Tuning a minibinder against ribosomal protein uL11

The target is bacterial large ribosomal subunit protein uL11: MAKKVEKIIKLNLPAGSATPAPPIGPILGGAGINMMEFLKQYNDATKDQRGQIIPAELTIYKDKSFDFVLKLPPVSDLIKQELKLKKGSSTPKTEVVGTLTNKQIKQIAEKKMPDLNTNNLDQAIKTIKGTARSMGVKIQE

The starting design was an 89-residue minibinder: SKEELKKELKELREEFIRARKEKRESYREWRNRARSGDPPPPYPNVDPEDLMEVYKMTAEELRKKEETQLKYMMEFYKKEVEKLKKKYQ

This is the structural model for those sequences.
Amino acid sequence: MAKKVEKIIKLNLPAGSATPAPPIGPILGGAGINMMEFLKQYNDATKDQRGQIIPAELTIYKDKSFDFVLKLPPVSDLIKQELKLKKGSSTPKTEVVGTLTNKQIKQIAEKKMPDLNTNNLDQAIKTIKGTARSMGVKIQE
Amino acid sequence: SKEELKKELKELREEFIRARKEKRESYREWRNRARSGDPPPPYPNVDPEDLMEVYKMTAEELRKKEETQLKYMMEFYKKEVEKLKKKYQ
């Protein structure tokens, strides 16, 4: 018999060092799961990515078991990492803050694909390009 | 080796004590807010809807949840100690 989902919680946690500090302790406790089990699994899964905030989508079942899926940073953050930018442009029409190659866009799209609502790499690429343009990043064809 | 086991048991114990302290502080803060009726502070790392669900709990409900979590933390700690002992047999 399939487990019935009670709720889904999204948490932006520090990779490798998530703790029960506020508000995490009461939120996980209120959901009724074993918070130490989750935190241990999250920290083990993200220990190689310290220094990043890795979102977790936590699914809690009525029997108080749980699963979680790690999400990747937002596309804008991935673009900033690739280009070593602090910020995008506030005026993208008139200010170019960097240029992405098609290879870089494909790499970002492949990385982000599990978090996107698409099974199609071409659609993922279009999403990455759209975000790049909105932050003042040009695409090298 | 016994030295490696002792080191890992010490680290596990220190992590447990720290986590228990952080949990206790978190629940005490929230019980106090529940009693006073103060609005929740902003926490950008969680959805406001999930935050409000916990914030609506009474101080007594929070206390019960905290007691349940302490039981889970003790069970988790005991299990991890047994895993370490088995690893170094």
């Amino acid at each position: 018999m399939a487990k019935k989902v009670e709720k889904i919680i999204k948490l932006n946690l520090p990779a490798g060092s998530a703790t029960p500090a506020p508000p995490i302790g009461p939120i996980l406790g209120g959901a009724g799961i074993n918070m130490m089990e989750f935190l241990k699994q999250y920290n083990d899964a993200t220990k190689d990515q310290r220094g990043q905030i890795i979102p977790a989508e936590l699914t809690i079942y009525k029997d108080k078991s749980f699963d979680f899926v790690l999400k990747l940073p937002p596309v804008s953050d991935l673009i900033k990492q690739e280009l070593k930018l602090k910020k995008g442009s506030s005026t993208p029409k008139t200010e170019v803050v960097g240029t992405l190659t098609n290879k870089q866009i494909k790499q970002i799209a492949e990385k982000k694909m599990p978090d996107l609502n698409t099974n199609n790499l071409d659609q993922a690429i279009k999403t990455i390009k759209g975000t790049a343009r909105s932050m003042g990043v040009k695409i090298q064809e | 080796s016994k030295e490696e086991l002792k080191k890992e048991l010490k680290e596990l114990r220190e992590e447990f004590i720290r986590a228990r302290k952080e949990k206790r502080e978190s629940y005490r803060e929230w019980r106090n807010r529940a009693r006073s009726g103060d609005p929740p502070p902003p926490y950008p790392n969680v959805d406001p809807e999930d935050l409000m669900e916990v914030y609506k709990m009474t101080a007594e409900e929070l206390r019960k949840k905290e007691e349940t979590q302490l039981k889970y933390m003790m069970e988790f700690y005991k299990k991890e100690v047994e895993k370490l002992k088995k690893k170094y047999q």

The site on the target centred on a proline-rich loop (A18 to P23) and the helix after it (I24 to G30). On one side lay strand residues including K7, I9 and N12, and on the other I33, N34 and a helix running from M35 to K40. The binder met this surface with three helices and a loop. All structures and outcomes here are unverified model predictions rather than measurements. Each step altered the working design, meaning the best one so far.

The first step was E53->Q, in the binder's second helix, where the glutamate formed a salt bridge with target K7. Put simply, the mutation was predicted to make the binder stick less tightly, and it was dropped. The model could not place the variant reliably. Losing the charge that paired with the lysine was the likely cause.

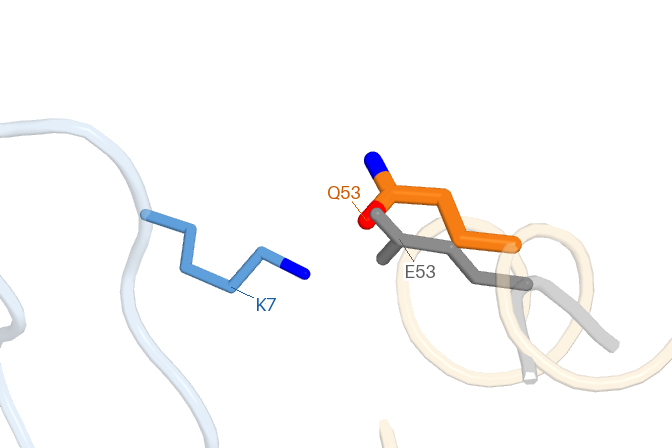
E53->Q overlaid on the earlier pose near target K7, with the old side chain gray, the new one orange and target residues blue. The close-ups each come from a single predicted structure, whose polar contacts are dashed; the discussion ignores those that don't recur across predictions.

Next came V54->Y in the second helix and Y72->T in the third. The valine rested on target P26 and I27, while the tyrosine lay against I33 and N34, its backbone hydrogen bonding to N34. Once both were in the sequence, predicted affinity was lower, with no dependable pose, and neither was kept. Crowding at 54 or lost surface at 72 could have been responsible.

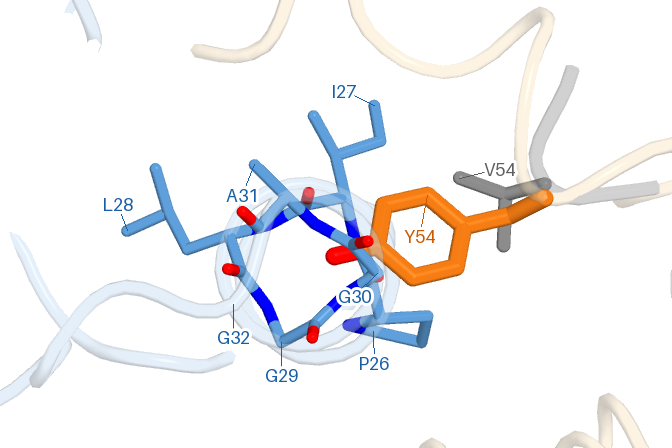
V54->Y overlaid on the earlier pose beside target P26 to G32.

S26->L replaced a first-helix serine that hydrogen bonded to the backbone of target P20 and touched P22 and P26. Under this mutation, computed affinity moved downward, and the serine stayed. The binding mode became uncertain. Leucine has no hydroxyl for that bond and was probably too bulky among the prolines.

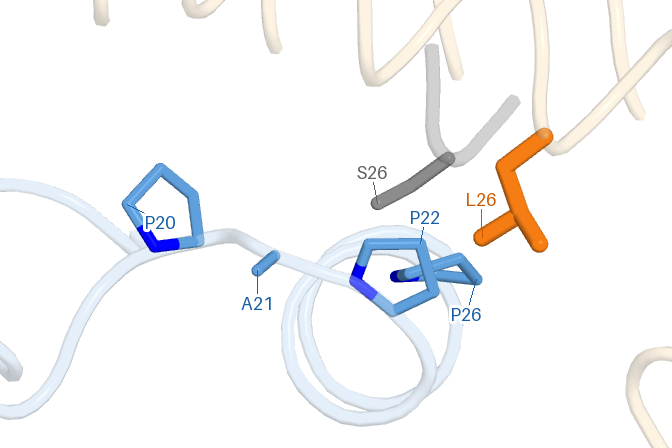
S26->L with target P20, A21, P22 and P26.

E80->K reversed the charge of a third-helix residue that only grazed target K40. It weakened predicted binding and was discarded. No clear pose emerged, but facing a lysine with another lysine plausibly turned attraction into repulsion.

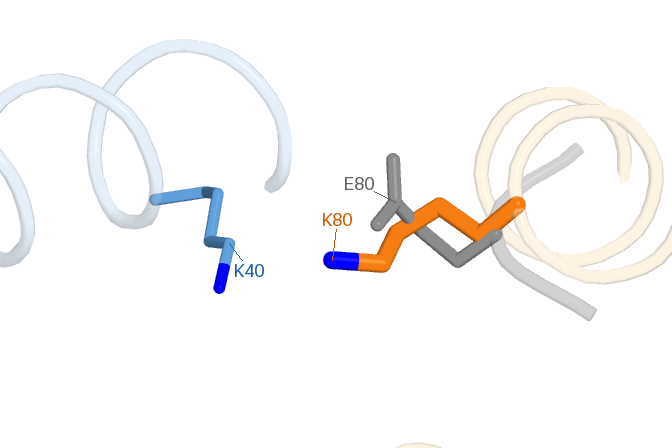
E80->K near target K40.

The following step combined D50->S, at a second-helix residue touching target I9, with Q69->Y in the third helix. The glutamine sat against target G29 and M35 and hydrogen bonded to the backbones of I33 and M35. The variant gave a predicted loss of affinity, without a trustworthy pose, and was set aside. Tyrosine may have fitted the glutamine's niche poorly, though the serine could also have been at fault.

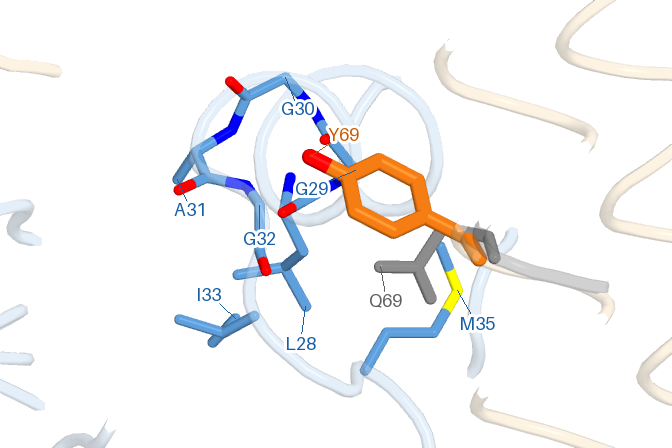
Q69->Y overlaid on the earlier pose beside target L28 to I33 and M35.

K79->R changed a third-helix lysine that formed a salt bridge with target E37. The modelled outcome for binding was essentially no change, so lysine remained. Arginine made the same bridge, suggesting that either positive side chain would serve.

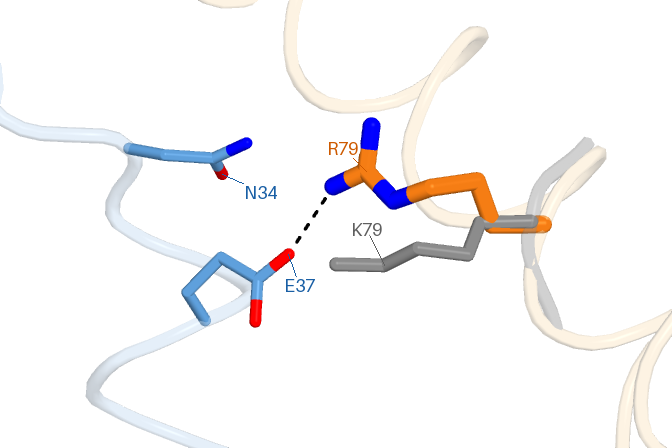
K79->R with target N34 and E37.

Back in the first helix, K23->L replaced a lysine lying against target M35. This was predicted to make the binder stick more tightly, and it entered the working design. Leucine kept the M35 contact and added P20. A nonpolar side chain probably suited this methionine and proline better than a charged one.

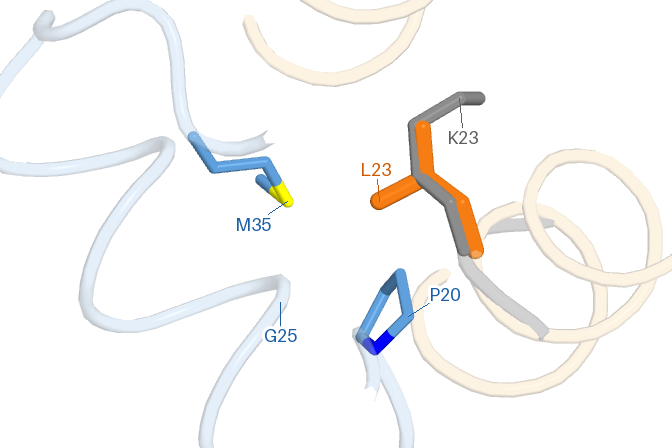
K23->L with target P20, G25 and M35.

Y27->F and E29->D came together in the same helix, where the tyrosine covered target G25 and P26 and the glutamate brushed P22. With both in place, expected affinity was about the same, and neither was adopted. Each kept its predecessor's contacts, though binder V46 lost touch with target L11. The tyrosine hydroxyl appeared dispensable.

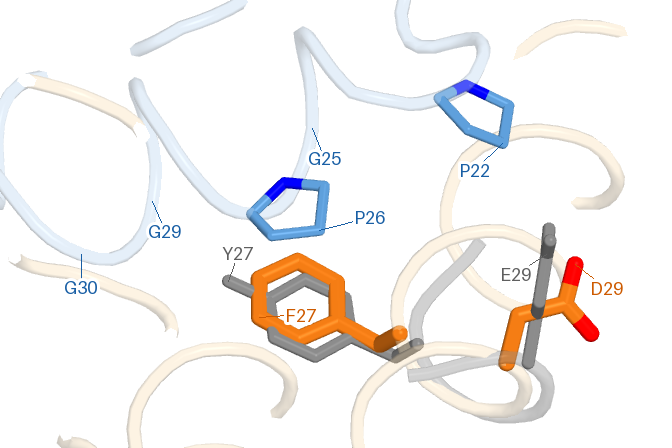
Y27->F and E29->D with target P22, G25, P26, G29 and G30.

The next pair was A19->F in the first helix and N45->Q in the binder's loop. The alanine touched target P20 and M36, and the asparagine lay against target N12, sharing a backbone-to-backbone hydrogen bond. Computed affinity moved upward, and both were carried forward. F19 additionally reached target T19 and L39, plausibly filling hydrophobic space that alanine had left empty. Q45 kept the backbone bond but leaned on target P23. Binder P44 gained a backbone hydrogen bond to N12, while the K79 salt bridge and the V46 contact with L11 were absent. This step alone could not divide the credit.

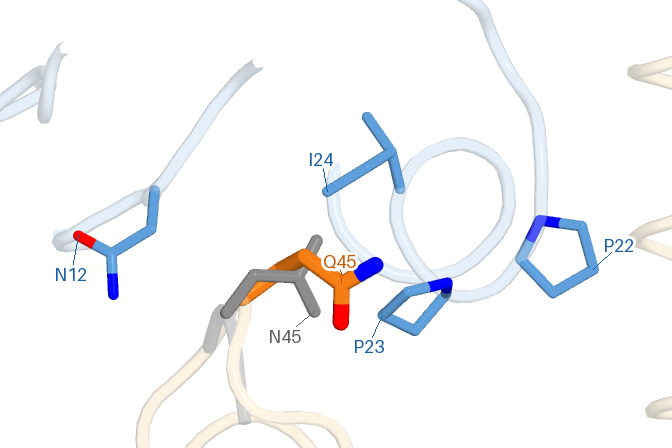
N45->Q with target N12, P22, P23 and I24.

V54->I enlarged the binder's valine on target P26 and I27. It had no real effect on predicted binding and was not kept. Isoleucine touched the same two residues, and binder D50 lost contact with target I9. The extra carbon apparently fitted but added little.

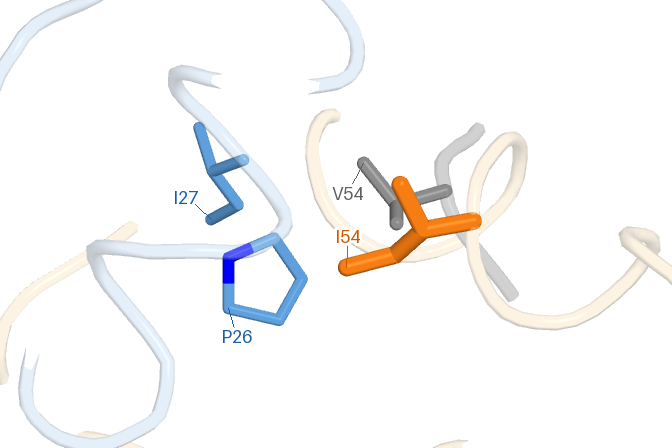
V54->I with target P26 and I27.

Y27->M and Q69->R then replaced the binder's ring over target G25 and P26 and its glutamine bonded to the I33 and M35 backbones. The result was a large predicted loss of affinity, with no reliable pose, and both were rejected. A long, charged arginine may have been hard to accommodate so close to the target backbone, but losing the ring could have mattered too.

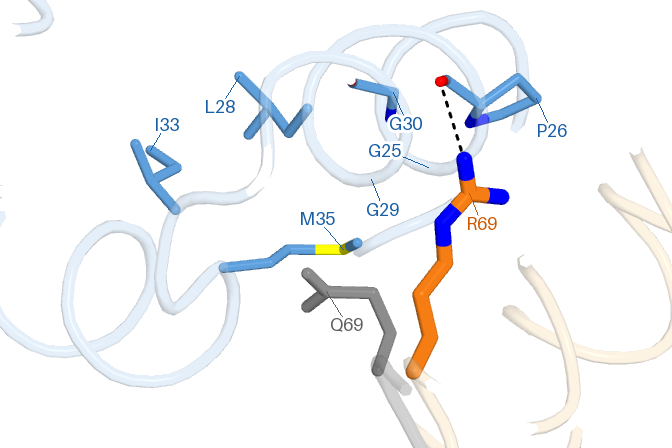
Q69->R with target G25, P26, L28 to G30, I33 and M35.

L5->M altered a first-helix position with no consistent target contact. The modelled outcome was little or no change in binding, and leucine stayed. Methionine made no lasting contact either, which probably explained the indifference.

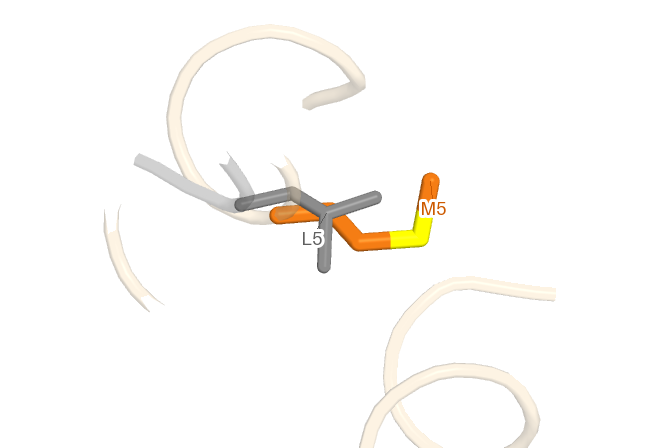
L5->M, with no target residue near enough to be drawn.

F19->Q and L23->I revisited the first helix. The phenylalanine touched target T19, P20, M36 and L39, and the leucine touched P20 and M35. Together the mutations were predicted to loosen the binder's hold, and they were dropped. Q19 merely skimmed M36, and I23 traded M35 for A21. The pose shifted, bringing binder Y27 and W30 onto target P22 but breaking the hydrogen bonds from binder E22 and S26. Reduced hydrophobic packing was a likely cause, though the two mutations could not be separated.

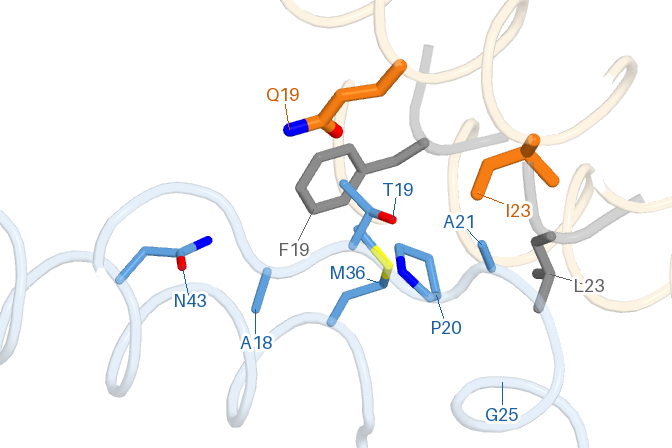
F19->Q and L23->I with target A18 to A21, G25, M36 and N43.

Q45->N restored the original loop residue, replacing a glutamine that touched target P23 and shared a backbone bond with N12. Once it was in, predicted affinity was about unchanged, and Q45 was retained. Asparagine kept that bond and settled against N12 again, while binder P44 lost its hydrogen bond. This suggested that A19->F had supplied most of the earlier pair's gain.

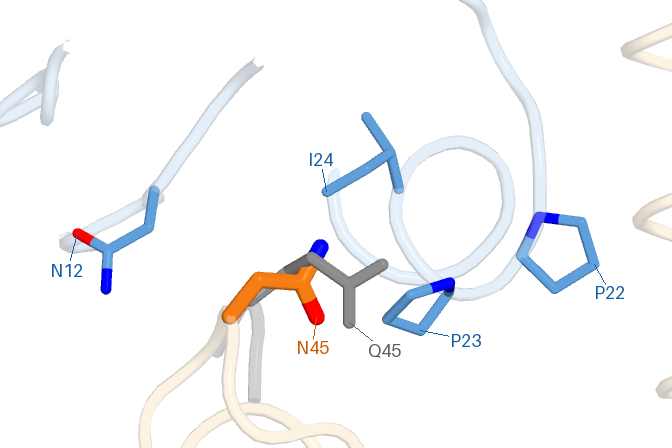
Q45->N with target N12, P22, P23 and I24.

Y27->H changed the binder's ring over target G25 and P26. Computed affinity hardly moved, so tyrosine stayed. Histidine covered the same residues, although binder L23 lost target P20 and binder D50 lost I9. As with phenylalanine, a flat ring seemed sufficient against glycine and proline.

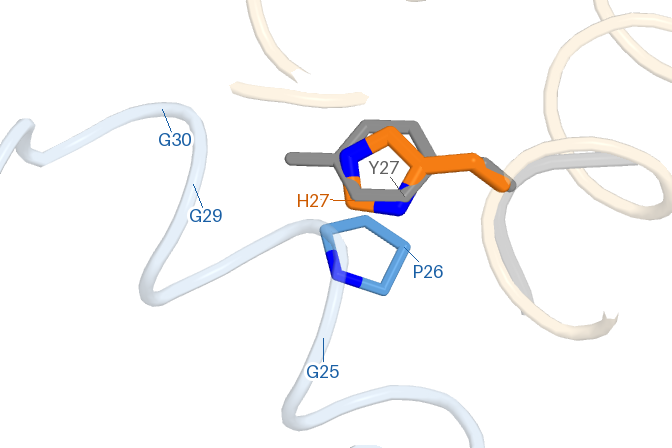
Y27->H with target G25, P26, G29 and G30.

E22->W replaced a first-helix glutamate that touched and hydrogen bonded to target T19. It left predicted binding much as it was and was not adopted. Tryptophan spread over T19, P20 and A21 without the hydrogen bond, so extra packing may have offset the lost polar contact.

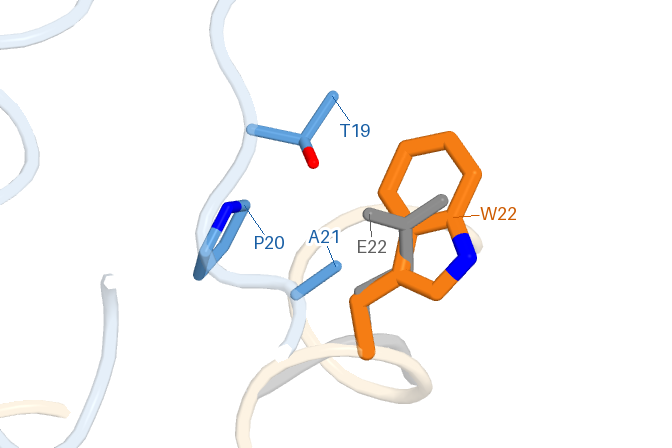
E22->W with target T19, P20 and A21.

W30->V shrank a first-helix side chain that lay on target P23 and P26. The variant gave a large predicted gain in affinity and joined the working design. Valine touched only P26, and binder Y27 lost contact with target G25. Those losses did not explain the gain; perhaps the tryptophan had hindered the helix from seating against the prolines.

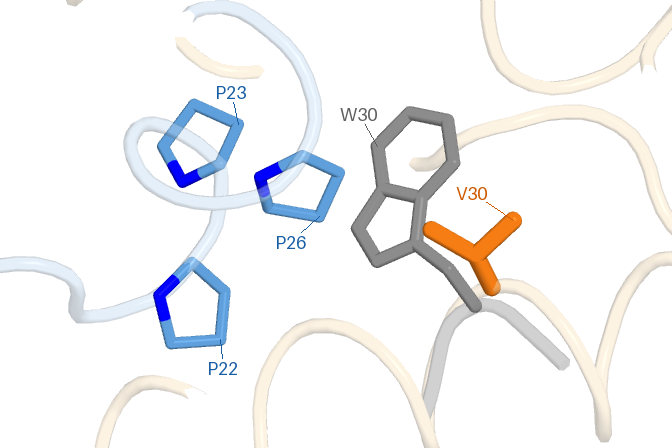
W30->V with target P22, P23 and P26.

P40->I changed a binder loop residue with no regular target contact, while Q69->N shortened the glutamine bonded to the target's I33 and M35 backbones. The modelled outcome for binding was no appreciable change, and neither was kept. I40 stayed clear of the target. N69 still touched G29 and M35 but bonded to the G29 backbone instead. Contacts elsewhere reshuffled: binder E15 and F16 reached target K40 and M36, while binder L51 left P23 and I27. A shorter amide evidently could still find a backbone partner.

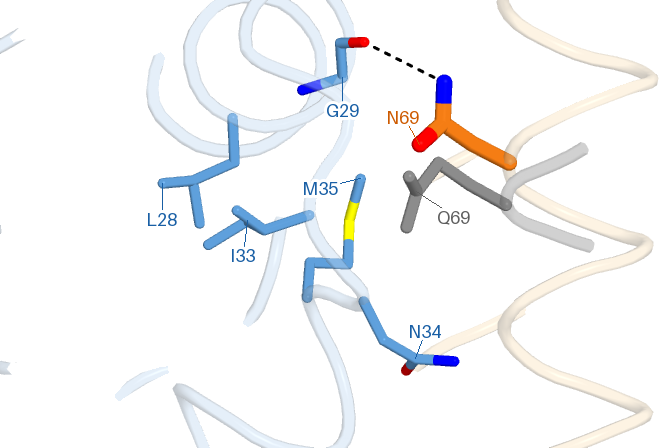
Q69->N with target L28, G29, I33, N34 and M35.

The best design carried A19->F, K23->L, W30->V and N45->Q. It had a confidently modelled interface and was predicted to bind far better than the start: SKEELKKELKELREEFIRFRKELRESYREVRNRARSGDPPPPYPQVDPEDLMEVYKMTAEELRKKEETQLKYMMEFYKKEVEKLKKKYQ

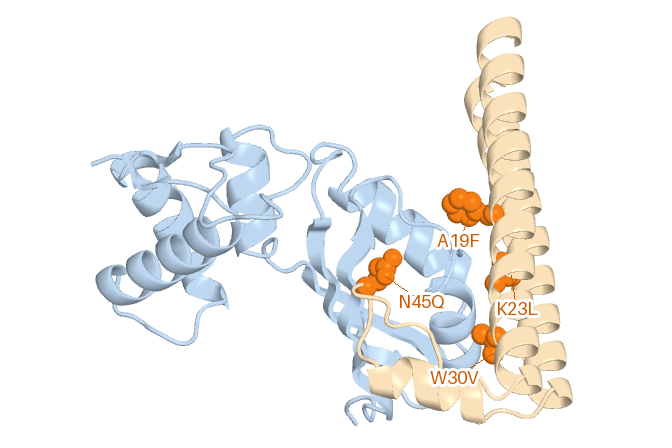
The final complex, with the target pale blue, the binder pale orange and side chains that differ from the start as orange spheres.

Against this target, the predictions favor nonpolar side chains on the proline and methionine surface: phenylalanine at binder position 19, leucine at 23, a compact valine at 30, and valine or isoleucine at 54. Position 27 accepts several flat rings. Binder Y43, V46 and L51 cover target P23, and M73 and F76 cover M36, though none was varied.

The predictions also favor a small hydrogen-bonding serine at binder 26, an amide at 69, and acids at 53 and 80, facing target K7 and K40. Binder positions 22, 45 and 79 appear more forgiving. They argue against bulk at 26 or 30, neutralizing 53 and making 80 positive. More tentatively, since these were changed only in pairs, they discourage tyrosine at 54, glutamine at 19, and tyrosine or arginine at 69.